Student: The target is a colicin D C-terminal domain-containing protein from Duganella, with this sequence: MNTGYRWMHFRMKRLQHTFRHARNFGVLGTSNKNTLAAFRRALLAHIASPHTTVLEGYYRNRPVTHFIDLRSGLNVMRGADGYYLSGWRLNERQFGCLLNSGRVGGAKS

The starting binder is a nanobody, numbered sequentially along its chain: QVQLQESGGGLVQPGGSLRLSCAASGSVSSLDFTGWYRQPPGKQREWVATITRDGYLQYADSVKGRFAISRDNAKNTVYLQMNDLKPEDTAVYYCNALVGGRLSWGQGTQVTVSS

Folding the sequences together gives this model.
Amino acid sequence: MNTGYRWMHFRMKRLQHTFRHARNFGVLGTSNKNTLAAFRRALLAHIASPHTTVLEGYYRNRPVTHFIDLRSGLNVMRGADGYYLSGWRLNERQFGCLLNSGRVGGAKS
Amino acid sequence: QVQLQESGGGLVQPGGSLRLSCAASGSVSSLDFTGWYRQPPGKQREWVATITRDGYLQYADSVKGRFAISRDNAKNTVYLQMNDLKPEDTAVYYCNALVGGRLSWGQGTQVTVSS
Repeated sequence: MNTGYRWMHFRMKRLQHTFRHARNFGVLGTSNKNTLAAFRRALLAHIASPHTTVLEGYYRNRPVTHFIDLRSGLNVMRGADGYYLSGWRLNERQFGCLLNSGRVGGAKS
Repeated sequence: QVQLQESGGGLVQPGGSLRLSCAASGSVSSLDFTGWYRQPPGKQREWVATITRDGYLQYADSVKGRFAISRDNAKNTVYLQMNDLKPEDTAVYYCNALVGGRLSWGQGTQVTVSS
């Protein structure tokens, strides 16, 4: 289903807003032009990696594609519009929810 | 694309053991992962263990050292060996599998740990 779709686009405001997660992707320091560029590169490398599993699901009831590294729990979400939404290293409960239902951060009703 | 059937549940005393089986039909060699989950009475279903296509194993902290997930490719079956069972392990146990970005589920098997 998701063969060949290991790409995404970025909105700068979204990248800046989610920079609080950048250390999960090995990007240290405060948000600036250089660290934002590094963060974008790390996110692209994550979704392009063949070690990252693609899982269709939801983030807060919003349809997304999850790019999950099953070994580390590191997850990146792409919206249905092809744009980066967010990503971070899932804790055990979030990881289990993702593998259970494809959902992160949403109410289950 | 993949159909899953659990078996091996039952009633067991605390400290006992059970082995659950998740038999798969369809394209099992193309699975990204197979996992075990449980739903205790009155609680939400929770993740227990995962085996990936390349054989990487992961466990929830609550079962580490007591449960072991394994796979027999000749039988297209994933197992959950449960040792040193405790009353809190009482649940309906489910398996799932990921193929082509989508999850498939079994129907579940009851495990009851009670004296």

Where do they meet?

Tutor: The nanobody's framework and CDRs cover the target's helical stretch from Glu92 to Ser101, strand residues Thr53 to Glu56, and loop residues Leu70 and Arg71. All structures and outcomes here are predictions, with no experimental measurements behind them.

Student: Is Tyr56Phe in the binder's CDR2 deleterious to binding?

Tutor: No, it is predicted to be advantageous and becomes the current lead. Either ring lies against the target's Arg71, so the hydroxyl seems dispensable, though the contacts don't explain the gain.

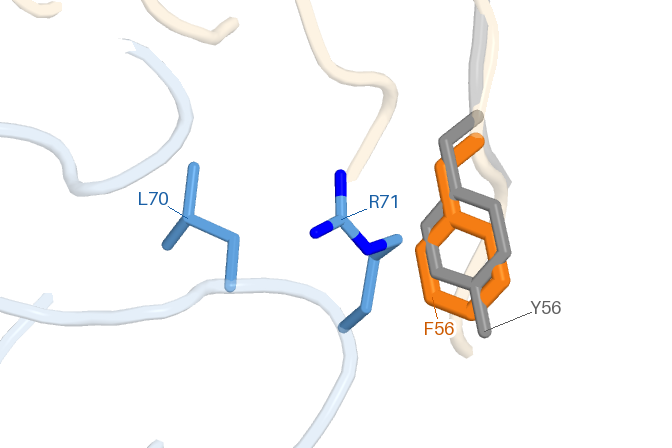
Tyr56Phe beside target Leu70 and Arg71, with the old side chain gray, the new one orange and target residues blue. Each close-up shows one of several predicted models, with close polar atoms joined by dashes; the text counts only contacts that most of the models share.

Student: Does Phe56Ile make the association less stable?

Tutor: Yes, the modelled association weakens. Isoleucine still touches the target's Arg71, but binder Gln58 loses contact with target Phe95. A flat ring may suit arginine better than a branched chain does.

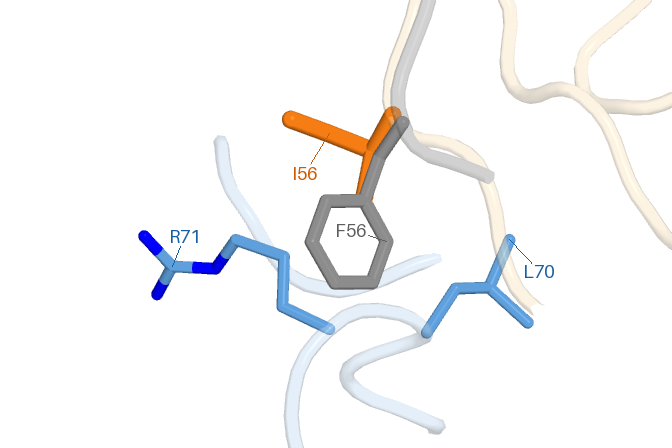
Phe56Ile beside target Leu70 and Arg71.

Student: Is Phe56Gln an upgrade or a downgrade?

Tutor: A large predicted downgrade. No reliable binding arrangement emerges, which suggests that a flexible, polar side chain cannot replace the ring against the target's Arg71.

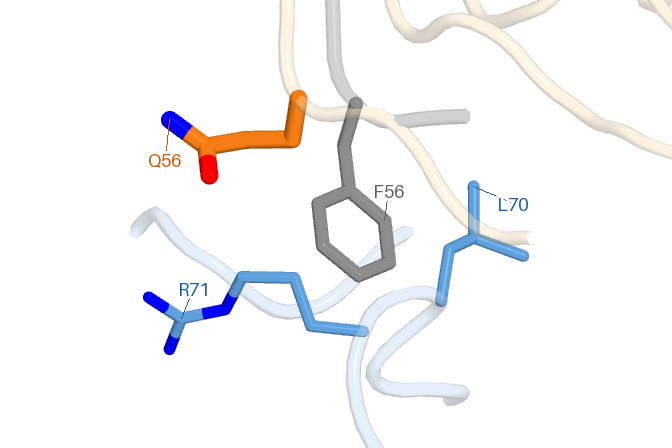
Phe56Gln beside target Leu70 and Arg71.

Student: What happens when CDR3 carries Leu98Tyr?

Tutor: Predicted binding stays level, so leucine remains. Tyrosine keeps the contact with target Leu55, reaches Thr53 and hydrogen-bonds to Val54's backbone. However, binder Gly101 loses its backbone bond to target Glu56 and other contacts shift, perhaps cancelling the gains.

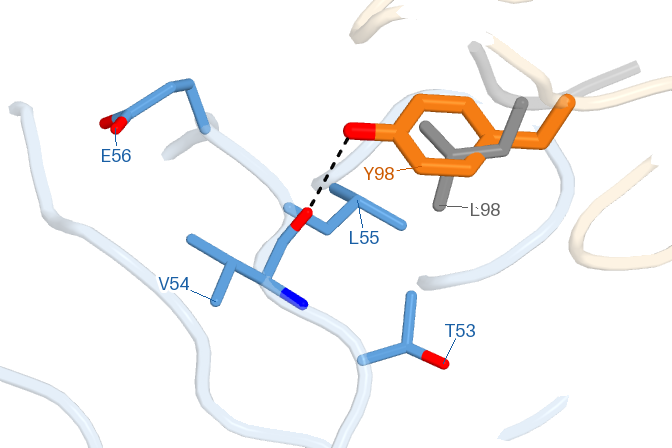
Leu98Tyr beside target Thr53, Val54, Leu55 and Glu56.

Student: Does Asp32Glu in CDR1 hurt or help?

Tutor: It hurts predicted binding. The longer acid adds a hydrogen bond to target Thr53, which aspartate already touches, but binder Arg45 loses its bond to target Asn100. A local gain may carry a distant cost.

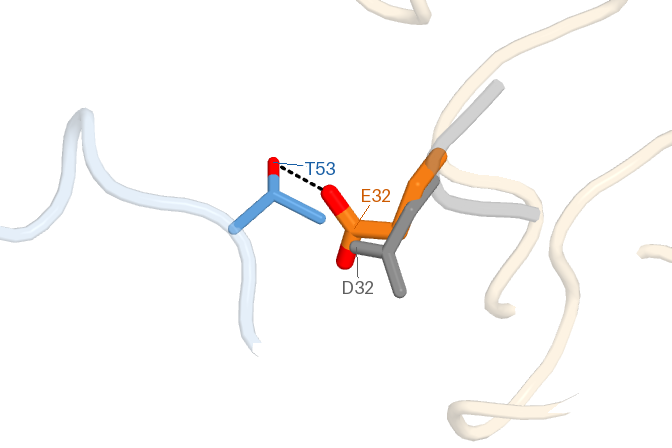
Asp32Glu beside target Thr53.

Student: How does Phe56Asn+Gln58Met+Arg102Leu affect affinity?

Tutor: Predicted affinity falls sharply, and the complex cannot be modelled with confidence. In the current lead, Phe56 touches target Arg71, Gln58 touches target Phe95, and Arg102 has no lasting contact. Losing the ring is a plausible cause, given Phe56Gln, but this trial cannot separate the mutations.

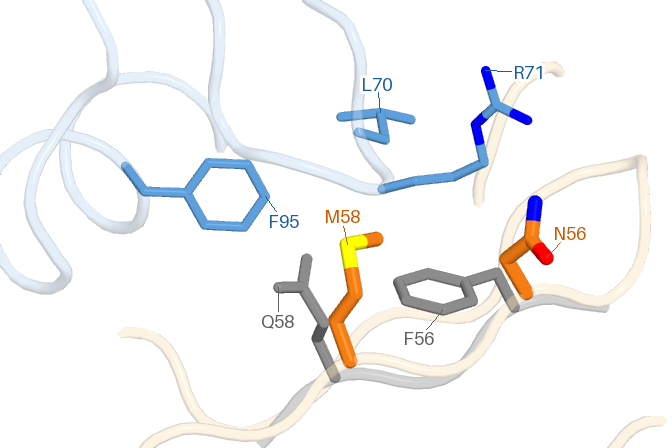
Gln58Met and Phe56Asn beside target Leu70, Arg71 and Phe95.

Student: Is Val28Thr+Gln58Lys+Gly101Arg deleterious?

Tutor: No, it is predicted to be advantageous, and all three enter the current lead. Arg101 keeps glycine's backbone bond to target Glu56, adds a salt bridge to it and rests against Val54, despite the target's positive Arg78 nearby. Lys58 retains the Phe95 contact and hydrogen-bonds to the target's Arg71 backbone. Position 28 has no consistent contact either way. The charge pairing is an attractive explanation, but it isn't isolated.

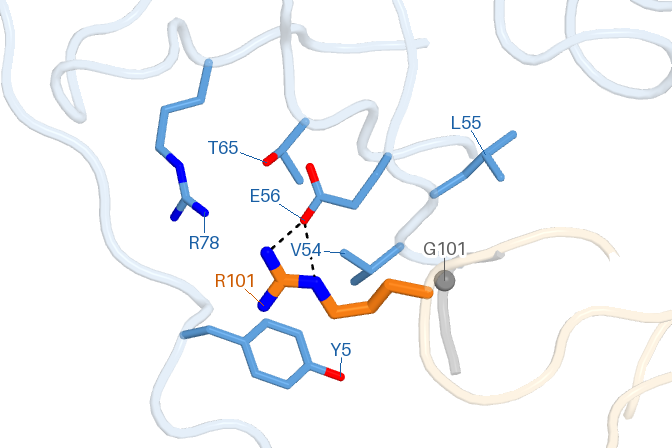
Gly101Arg beside target Val54, Glu56 and Arg78.

Student: Does Thr28Ile+Lys58Gln+Arg101Gly make the association less stable?

Tutor: Yes, much less stable in the prediction. Gly101 keeps only the backbone bond to target Glu56. Gln58 bonds to the backbone of target Leu70 instead of Arg71, and Ile28 stays clear. The binder's Asp54 salt bridge to Arg71 and Arg45 bond to Asn100 also vanish. Lys58, Arg101 or both probably matter.

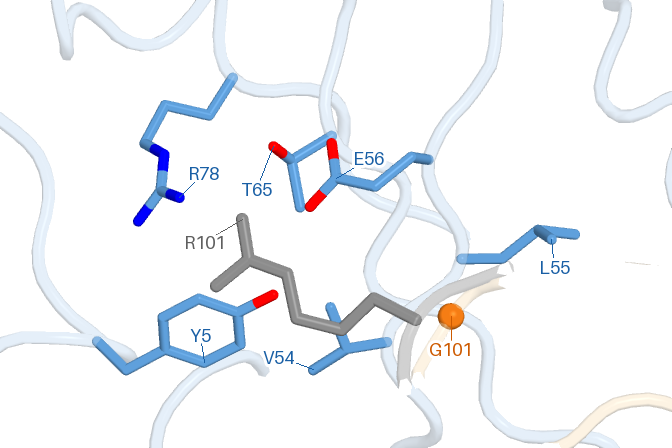
Arg101Gly beside target Val54, Glu56 and Arg78.

Student: Is Thr52Ser in CDR2 an upgrade or a downgrade?

Tutor: A predicted upgrade, and it joins the current lead. Threonine presses on target Leu70, while serine only grazes it. Binder Phe56 now reaches Leu70 and Lys58 bonds to its backbone, so removing a methyl group may let the neighbours settle closer.

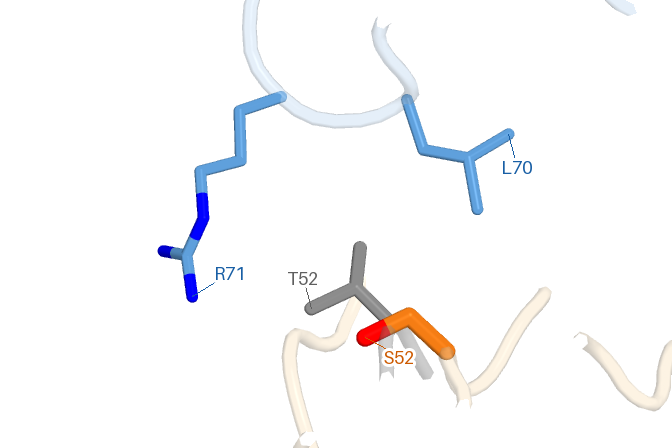
Thr52Ser beside target Leu70 and Arg71.

Student: What happens with Asn96Ile+Leu98Trp+Arg101Ser in CDR3?

Tutor: Predicted binding deteriorates greatly. Ile96 cannot make asparagine's side-chain hydrogen bond to the target's Leu99 backbone. Trp98 touches target Leu55 as leucine does, while Ser101 touches Glu56 without the salt bridge or backbone bond. Binder Asp54 also loses its salt bridge. These polar losses may add up.

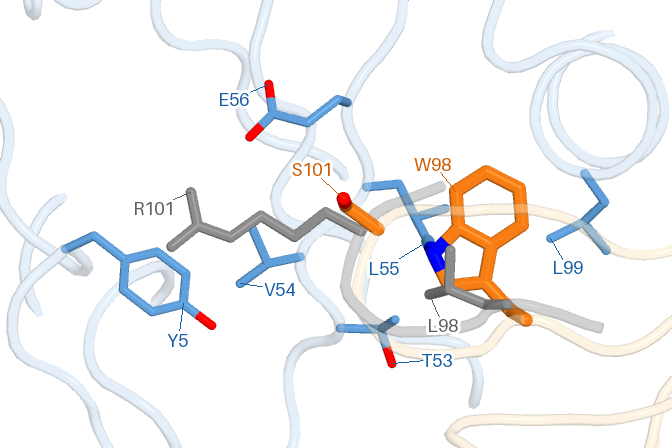
Arg101Ser and Leu98Trp beside target Val54, Leu55 and Glu56.

Student: Does Asn96Tyr hurt or help?

Tutor: Neither, by the prediction, so asparagine stays. Tyrosine trades the hydrogen bond to target Leu99 for packing against Leu99 and Asn100. Binder Tyr37 loses its hold on Leu99, while Arg45 and Trp105 bond to the target's Asn100 backbone. Asparagine's bond therefore looks replaceable.

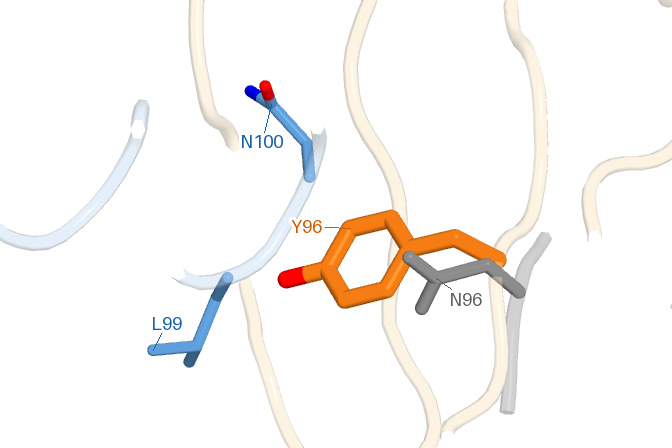
Asn96Tyr beside target Leu99 and Asn100.

Student: How does Asp32Phe+Arg101Pro+Leu103Asn affect affinity?

Tutor: Predicted affinity drops steeply. Phe32 touches target Leu70, replacing aspartate's hydrogen bond to Thr53 in the current lead. Pro101, lacking both a charge and a backbone NH, loses both bonds to target Glu56. Asn103 exchanges packing on target Leu55 and Ser101 for a bond to Leu99's backbone. Any of these could contribute.

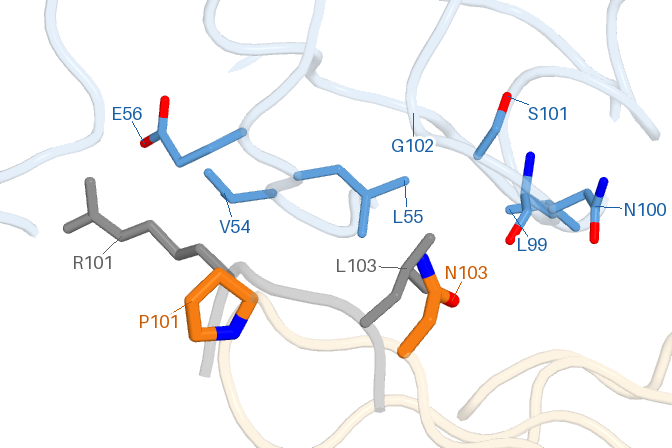
Arg101Pro and Leu103Asn beside target Leu55, Glu56, Leu99 and Ser101.

Student: Is Leu103Tyr in CDR3 deleterious?

Tutor: Yes, it is predicted to be strongly deleterious. Tyrosine keeps leucine's contacts, adds target Leu99, Asn100 and Gly102, and bonds to the target's backbone at Leu98 and Gly102. Yet binder Tyr37 switches backbone partners, and Arg45 and Lys58 lose hydrogen bonds. The bulky ring may push the interface out of alignment.

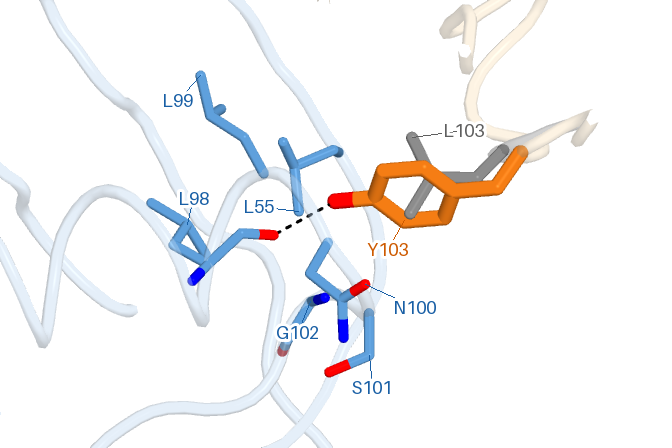
Leu103Tyr beside target Leu55, Leu99, Ser101 and Gly102.

Student: Does Asp54Tyr in CDR2 make the association less stable?

Tutor: Yes, the computed association is far less stable. The salt bridge to target Arg71 disappears, and tyrosine merely brushes target Pro50 and His51. Binder Lys58 also loses its bond to Leu70. Arg71 appears to need an acidic partner here.

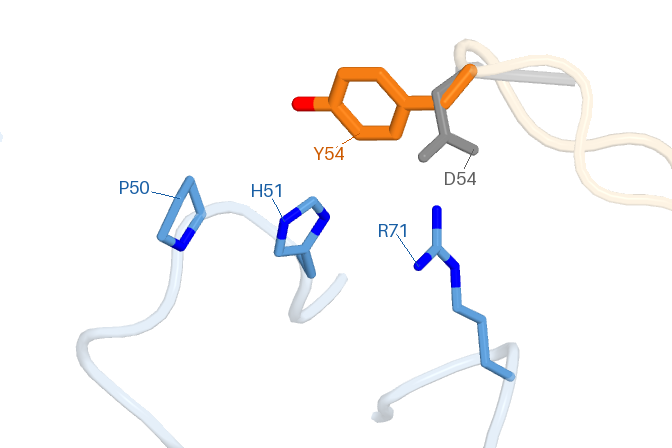
Asp54Tyr beside target Pro50, His51 and Arg71.

Student: Is Leu31Ile in CDR1 an upgrade or a downgrade?

Tutor: A sideways move in predicted binding, so leucine is kept. Neither of these similar side chains consistently touches the target.

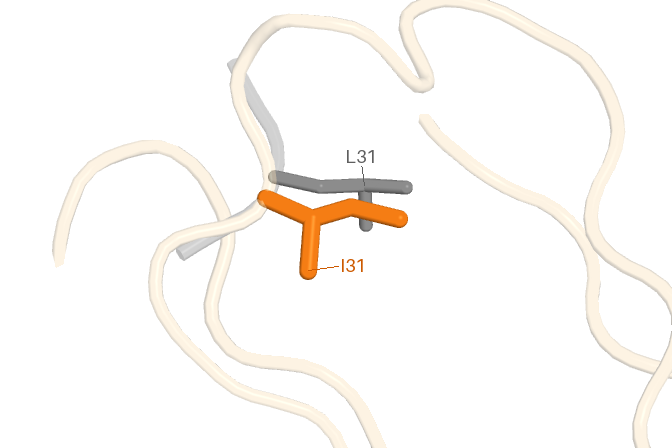
Leu31Ile, with no target residue close enough to draw.

Student: What happens with Asp32Tyr+Phe33Trp+Leu103Phe?

Tutor: Predicted binding deteriorates badly. Tyr32 loses the bond to target Thr53 and only skims Arg71. Trp33 bonds to Thr53 and keeps Leu70, but gives up phenylalanine's contact with target Leu99. Phe103 keeps Leu55 and swaps target Ser101 for Leu99. Binder Phe56, Lys58 and Asn96 lose contacts too. Three larger residues may crowd the site, though none can be singled out.

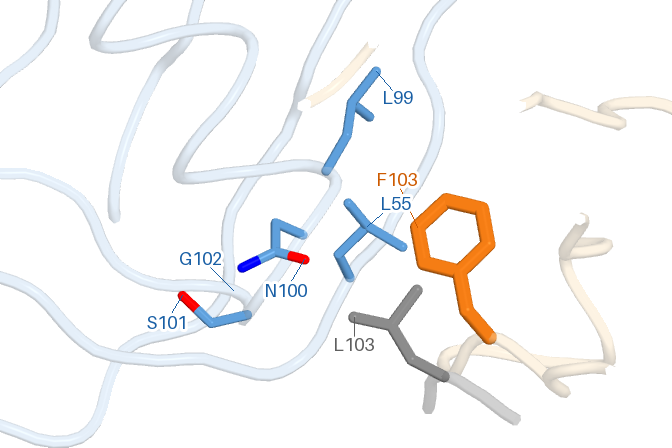
Leu103Phe beside target Leu55, Leu99 and Ser101.

Student: Which design is best overall?

Tutor: The one carrying Val28Thr+Thr52Ser+Tyr56Phe+Gln58Lys+Gly101Arg. It has a confidently modelled interface and is predicted to bind far better than the starting nanobody.

Its sequence is: QVQLQESGGGLVQPGGSLRLSCAASGSTSSLDFTGWYRQPPGKQREWVATISRDGFLKYADSVKGRFAISRDNAKNTVYLQMNDLKPEDTAVYYCNALVGRRLSWGQGTQVTVSS

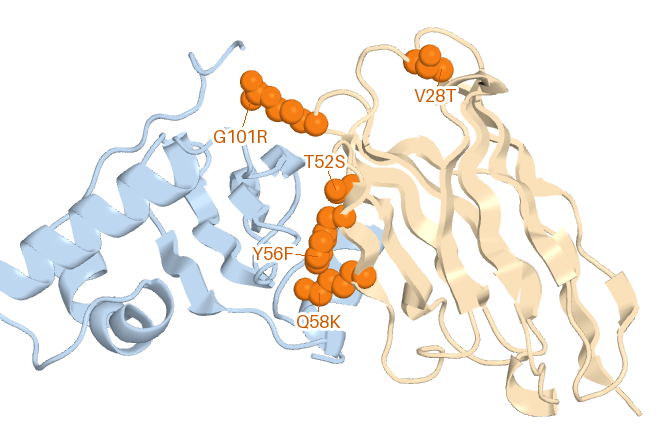
The final complex, with the target pale blue, the binder pale orange and side chains that differ from the start as orange spheres.

Student: What does this target want from a binder?

Tutor: Around the target's Leu70 and Arg71, the predictions favor an acid at binder position 54, phenylalanine at 56 and a small serine at 52. They also favor Lys58 with Arg101, the latter pairing with target Glu56, although their separate contributions are unknown.

Binder Phe33, Tyr37, Trp47 and Trp105 supply aromatic packing along the target's helix, where Arg45 hydrogen-bonds to Asn100. Leucine suits binder position 103, aspartate beats glutamate at 32, and 96 and 98 each tolerate tyrosine.

The predictions argue against losing the ring at 56 or the charge at 54, and against tyrosine at 103. Extra contacts at one position appear to be worth little when they disturb the rest of the interface.